Nanobody variants against PhnG

Target, the PhnG subunit of alpha-D-ribose 1-methylphosphonate 5-triphosphate synthase from Actinomycetota: MTGTATEDTLSREERASLLARALPEELEPLAEETLARKGDPVVLSGPEVGMVMMQVREPVAAERFYLGEVLVTRTEVELGGHRGWCMRLGDDRQAALAAAILDAAAEAPDGADRASVEALCRRVAEREARAARAEWAEIAPTEVRFEELDS

Starting nanobody (VHH, 124 residues): EVQLLESGGGEVQPGGSLRLSCAASGFTLSTYSMSWYRQAPGKQREWVSIISRRGNKNYAESVKGRFTISRDNAKNTLYLQMSSLRAEDTAVYYCARGDSLGLIARIEALYDYWGQGTLVTVKP

The predicted pose of the binder on its target:
């Protein structure tokens, strides 16, 4: 594809974001399979655990609030001549490395590794969508009853 | 201060056995993943075996069925029981502390403390 995403094709940024939110038990088996085929990566930096000050924007007043300090882990690797990167919440160095390995693998030109990585990313997206729908279902009936009672 | 001290190396005939020990101090060994690595003369250091915090074990293909990793939590000590030793097993053996499982555990960047090593020589 020549620069326009087709159905089921994720941008690098979308893929990296979903890999950062994947569960270790999703990342690690696929990274293991990838390393078995491609050999060891070169670690360019990390995996390093750090702390960042998390801020959010309050939706009504548009002011920033500090949520406090959160742990993040970041790393960069090279696998088969392609760079991969991860920054994810928490202190799990192995999961961060696995995500960076898969990010690099998805850049390989043969496409098979990309397909496998994107399939994992879609499972993450679907899990998040299901969680969002469940939360909305709990909110929506309450809101409807409130409006009906006011009338 | 975190320290790892290997012992138990020596000379052995092909087909022989040795048990390596790695005494840990400054931390509780069972709260980390622990690995053995080895480095033959003129070669890069290679991963040999891991035991996870939960006790799950894994081995490099070249040593599967011949080496057994274990730990004694009361002594805070990691072991590598080596049997059916071959000339290619000649190396300095290191223990290392990390937080890793599987083939990703072969990545040295995941290990923050290393022992000084103990030499194993397999001679005819």
């Amino acid at each position: 594809m020549t620069g326009t995403a087709t159905e089921d094709t994720l941008s690098r940024e979308e893929r990296a974001s979903l890999l950062a939110r994947a569960l270790p038990e999703e990342l690690e088996p696929l990274a293991e399979e990838t390393l078995a085929r491609k050999g060891d990566p070169v670690v360019l930096s990390g995996p390093e655990v750090g702390m960042v000050m998390m801020q959010v924007r309050e939706p009504v007043a548009a002011e920033r609030f500090y949520l406090g300090e959160v742990l993040v882990t970041r790393t960069e690797v090279e696998l088969g001549g392609h760079r991969g990167w991860c920054m994810r919440l928490g202190d799990d160095r192995q999961a961060a490395l696995a995500a960076a390995i898969l990010d690099a693998a998805a850049e390989a030109p043969d496409g098979a590794d990309r397909a496998s990585v994107e399939a994992l990313c879609r499972r993450v997206a679907e899990r998040e969508a299901r969680a969002a729908r469940a939360e909305w279902a709990e909110i929506a009936p309450t809101e409807v009853r409130f409006e009906e009672l006011d009338s | 201060e975190v320290q790892l001290l290997e012992s138990g190396g020596g000379e052995v005939q092909p087909g022989g056995s040795l048990r390596l020990s790695c005494a840990a101090s400054g931390f509780t060994l069972s709260t980390y993943s622990m690995s053995w690595y080895r480095q033959a003369p003129g070669k890069q250091r290679e991963w040999v075996s891991i035991i996870s915090r939960r006790g799950n074990k894994n081995y490099a293909e070249s040593v599967k069925g011949r080496f057994t990793i274990s730990r004694d939590n009361a002594k805070n000590t990691l072991y590598l029981q080596m049997s059916s030793l071959r000339a290619e097993d000649t190396a300095v053996y290191y223990c290392a502390r990390g937080d890793s499982l599987g083939l990703i555990a072969r990545i040295e960047a995941l290990y923050d403390y290393w022992g000084q090593g103990t030499l194993v020589t397999v001679k005819p």

The site comprised helical target residues at E28–A36 and R93–I101, along with strand residue V43 and loop residues around D40 and P47. The binder met it through CDR3, where every mutation below lay. Numbering is sequential along each chain and follows no antibody scheme. All structures and binding outcomes were computed, and none was checked by experiment.

The first step was R106F, replacing an arginine that formed a salt bridge with target D40. Computed binding went down, and R106 stayed. The variant could not be placed reliably on the target, though losing the charge pair was a plausible cause.

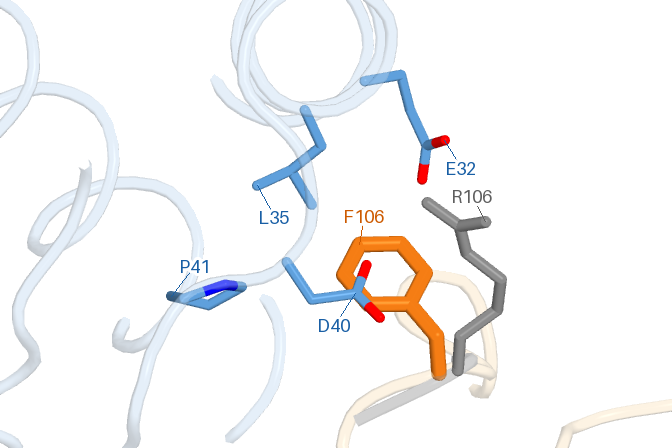
R106F near target E32, L35, D40 and P41, with the variant laid onto the earlier pose, the old side chain gray, the new one orange and target residues blue. Here and below, any dashes link polar atoms that lie close in one sampled model; the text follows the consensus of the predictions, so the two can differ.

I104F changed a residue that lay against target Q94 and A98 and hydrogen-bonded through its backbone to E32. Predicted affinity rose sharply, and this became the working design. The ring contacted target E28, A31, E32, L35, Q94 and A98, although the backbone bond was gone. Binder A109 and L110 gained backbone hydrogen bonds to target R93, and L110 also reached Q94. The larger, flat side chain probably filled the space between the two helical stretches.

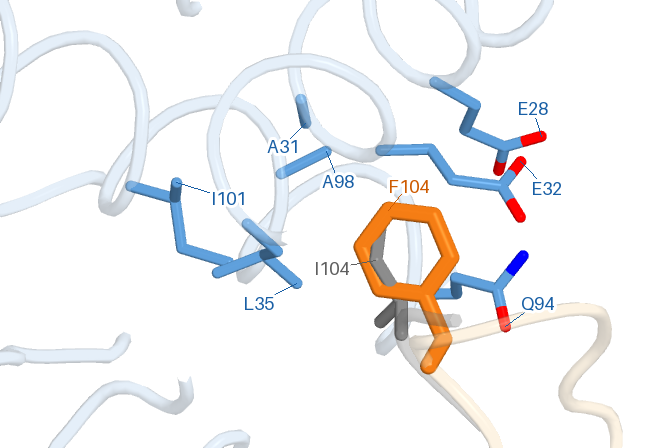
I104F among target E28, A31, E32, L35, Q94, A98 and I101.

Next, S100A removed the hydroxyl from a serine that only grazed target Q94. The variant was a better predicted binder, and A100 was carried forward. Alanine touched Q94 just as lightly, so the contacts did not explain the gain.

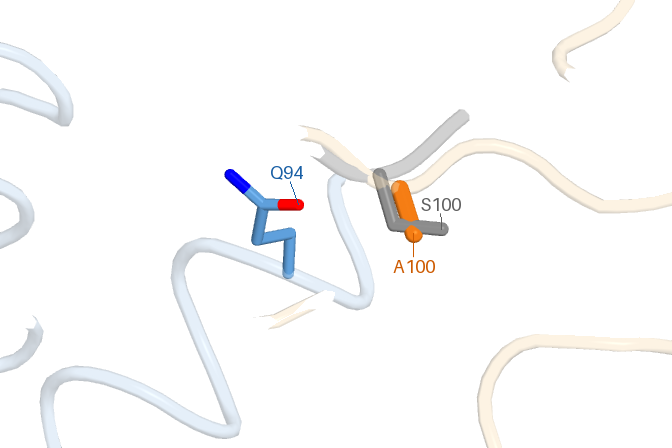
S100A beside target Q94.

F104L exchanged the ring, by then resting against target E28, A31, L35, Q94 and A98, for a branched aliphatic chain. It scored far below the working design. Leucine kept only Q94, and binder L103 lost its contact with target L35. As with isoleucine, hydrophobicity apparently could not substitute for the reach of a ring.

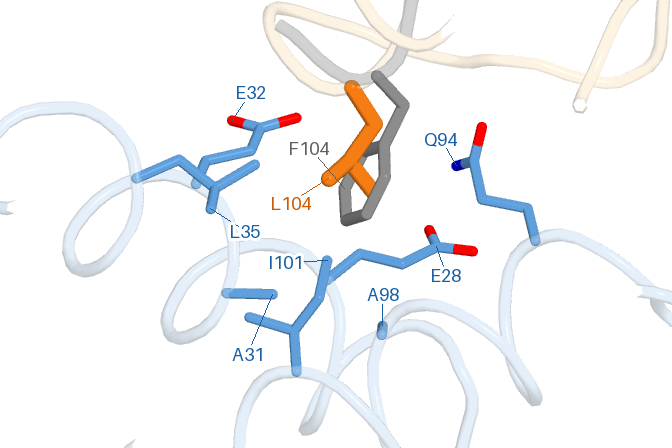
F104L among target E28, A31, E32, L35, Q94, A98 and I101.

A100Q put a long polar side chain where alanine had brushed target Q94. Predicted affinity fell steeply, and the mutation was dropped. Glutamine made no firmer contact, while neighboring binder L101 lost its backbone hydrogen bond to Q94. The extra bulk may have displaced this part of the loop.

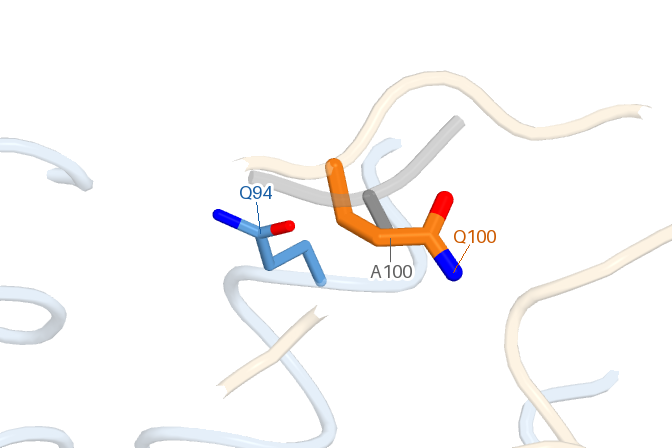
A100Q beside target Q94.

L110S shortened a side chain that was packed against target R93, Q94 and L97. The result was a much poorer predicted binder, so leucine remained. No dependable model of the complex emerged. Serine was presumably too small and polar to cover L97 and the aliphatic parts of R93 and Q94.

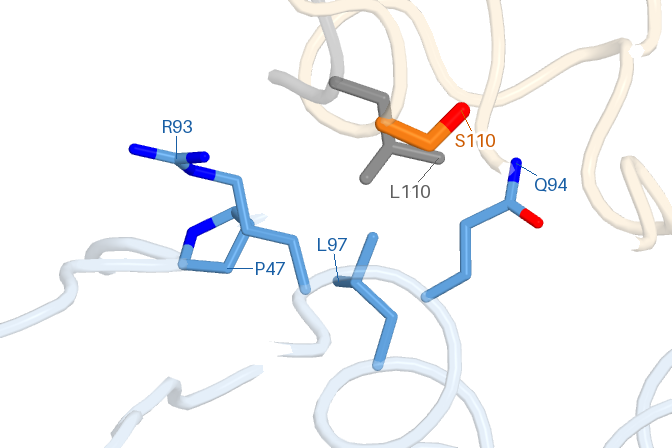
L110S with target P47, R93, Q94 and L97.

With R106Q, a neutral amide replaced the arginine that lay along target D40 and formed a salt bridge with it. Computed binding went down sharply, and arginine was retained. Glutamine hardly reached D40. Together with the phenylalanine result, this suggested that the position needed a long, positively charged side chain.

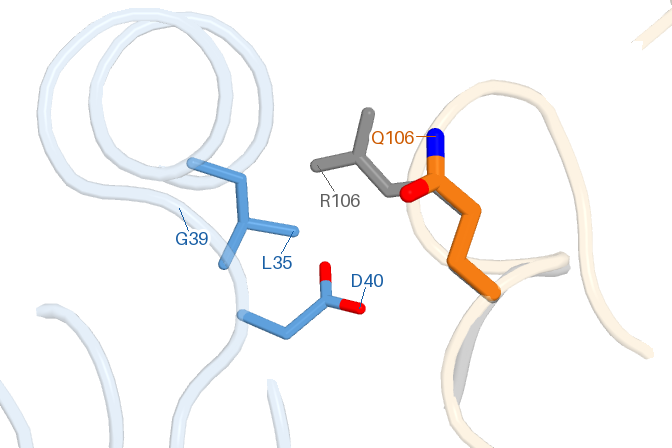
R106Q near target L35, G39 and D40.

L101S altered a binder residue whose contact was a backbone hydrogen bond to target Q94. The mutation was predicted to improve binding and joined the working design. Serine kept that bond and added another to Q94 through its side chain, while binder R106 gained a hydrogen bond to the backbone of target L35. A small hydroxyl likely suited the Q94 amide better than a leucine that had found nothing to pack against.

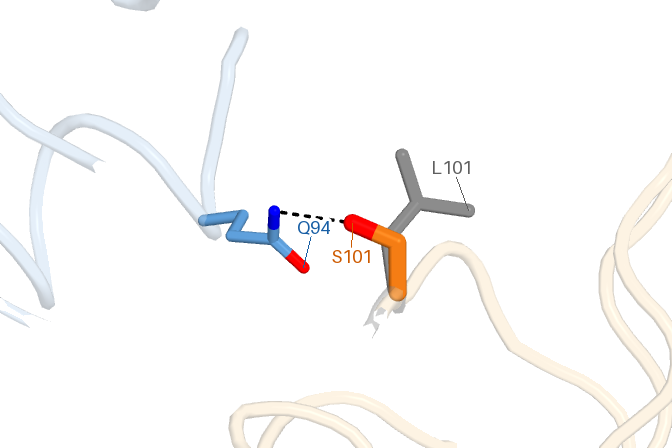
L101S beside target Q94.

The next step, I107Q, introduced a polar group where isoleucine sat on target P41 and L97. Predicted affinity fell, leaving I107 in place. Glutamine still touched L97 but left P41, instead contacting and hydrogen-bonding to target D40. Binder R106 lost both its packing against D40 and its bond to the L35 backbone. The new hydrogen bond seemingly did not repay the lost nonpolar contact and the disturbance to the arginine.

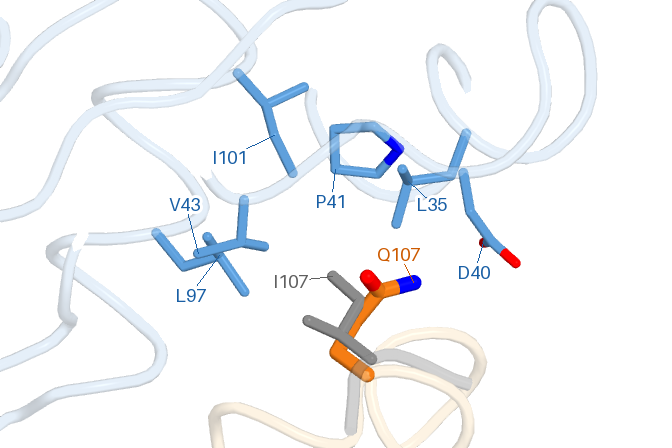
I107Q among target L35, D40, P41, V43, L97 and I101.

S101F replaced the serine that bonded to target Q94 through both backbone and side chain. This variant scored below the working design and was set aside. Phenylalanine kept the backbone bond and leaned on target E28 and Q94, but the hydroxyl bond disappeared, as did the bond from binder R106 to target L35. Hydrogen bonding appeared to matter more here than added surface.

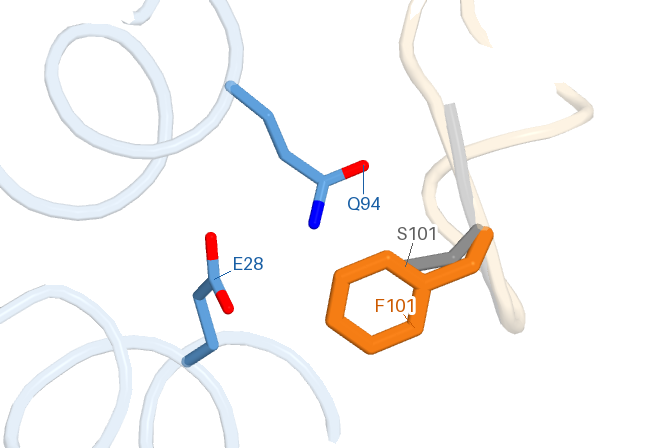
S101F with target E28 and Q94.

L110W placed the largest aromatic side chain where leucine met target R93, Q94 and L97. It was predicted to impair binding severely and was not kept. The binder's placement was too uncertain to read contacts from, but the indole may have been too large for the space.

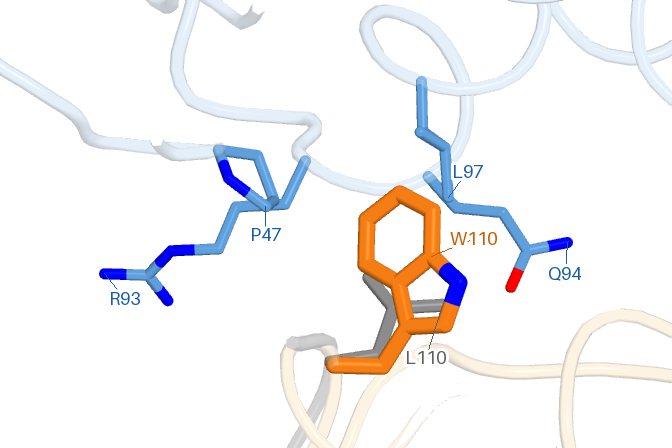
L110W with target P47, R93, Q94 and L97.

A100P swapped the alanine at the edge of target Q94 for proline. Computed binding went down, and alanine stayed. Proline had no consistent target contact. Binder D99, L103 and F104 gained contacts with target Q94, E28 and E32, respectively. However, the backbone bonds from S101 to Q94 and from L103 to E32 were lost, along with L103's packing against target L35. Proline's constrained backbone probably reshaped the loop.

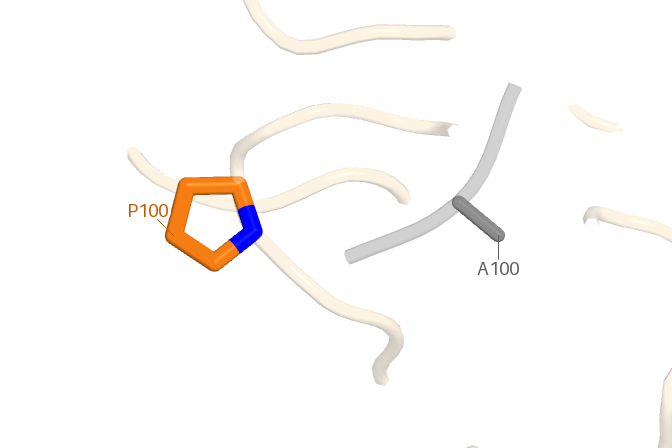
A100P, with the old binder laid onto the new pose and no target residue close enough to be drawn.

L110F tried a phenyl ring in place of the leucine lying on target R93, Q94 and L97. It gave a poorer predicted binder, and the working design was unchanged. The ring kept those contacts and added target P47, and binder D99 gained packing and a salt bridge with R93, while binder L103 lost target L35. These contacts did not readily explain the decline, though the serine and tryptophan results also pointed to a spot sized for leucine.

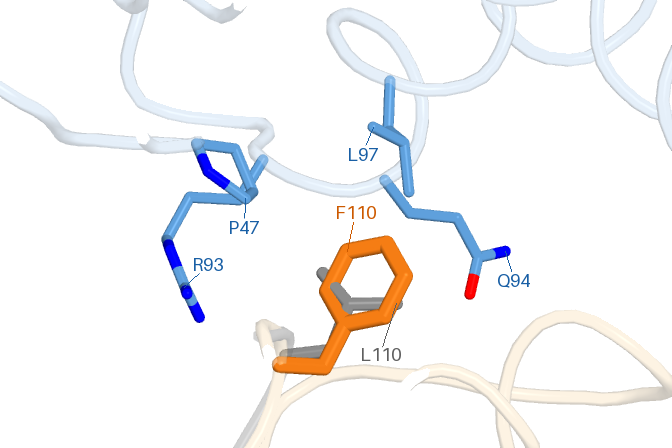
L110F with target P47, R93, Q94 and L97.

A100G removed the methyl group from the alanine that skimmed target Q94. Predicted affinity fell, so A100 was kept. Glycine's contact was similarly faint, and binder R106 lost its bond to the target L35 backbone. Since alanine also outscored serine, glutamine and proline, it may have supported the loop's shape by being small without being as flexible as glycine.

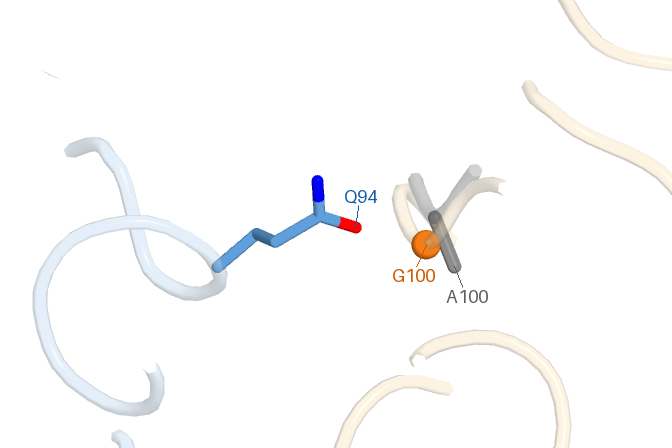
A100G beside target Q94.

G102F added a bulky ring to a glycine in marginal contact with target E32. The variant scored far below the working design and was discarded. Phenylalanine found no stable partner, and adjacent binder L103 lost its backbone bond to E32 and its packing against target L35 and A36. The loop likely needed glycine's small size or backbone freedom to seat L103.

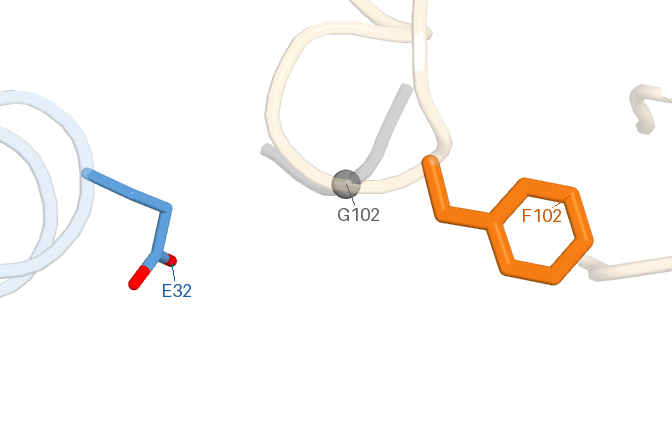
G102F beside target E32.

F104H substituted a smaller, polar ring for the one touching target E28, A31, L35, Q94 and A98. Computed binding went down, and phenylalanine remained. Histidine held A31, L35 and Q94 and hydrogen-bonded to target E32, but gave up E28 and A98. Like the aliphatic residues tried here, it probably filled the space less completely.

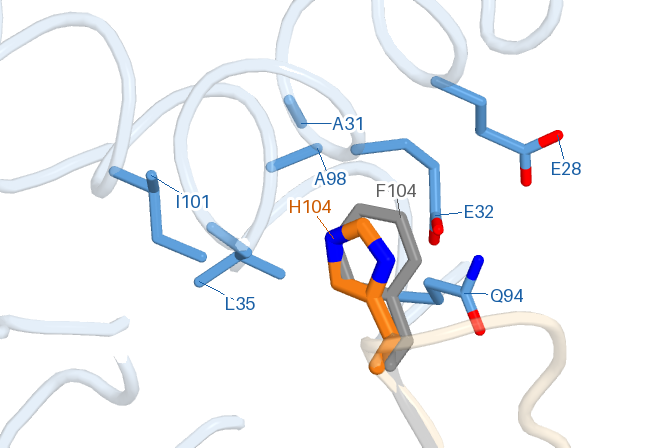
F104H among target E28, A31, E32, L35, Q94, A98 and I101.

The best design overall carried S100A, L101S and I104F. It was a far better predicted binder than the start, and its interface was modelled with confidence.

Final sequence: EVQLLESGGGEVQPGGSLRLSCAASGFTLSTYSMSWYRQAPGKQREWVSIISRRGNKNYAESVKGRFTISRDNAKNTLYLQMSSLRAEDTAVYYCARGDASGLFARIEALYDYWGQGTLVTVKP

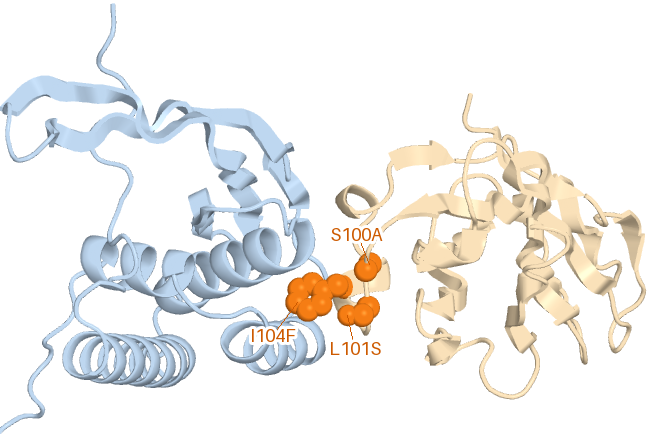
The whole final complex, with the target pale blue, the binder pale orange and the side chains that differ from the start as orange spheres.

Against this target, the predictions favored a CDR3 with closely fitted hydrophobic side chains. These were phenylalanine at 104, spanning from target A31 and L35 to Q94 and A98, isoleucine at 107 on target P41 and L97, and leucine at 110 on target R93, Q94 and L97. Binder L103, against target E32, L35 and A36, and binder A109, against target V43, completed the packing but were never varied. The favored polar residues were arginine at 106, paired with target D40, and serine at 101, hydrogen-bonded to target Q94. Alanine at 100 and glycine at 102 were preferred despite scant contact, probably for loop shape.

The predictions disfavored bulk at binder positions 100 to 102, proline or glycine at 100, smaller side chains at 104, loss of the charge at 106, polar replacements at 107 or 110, and aromatic rings at 110.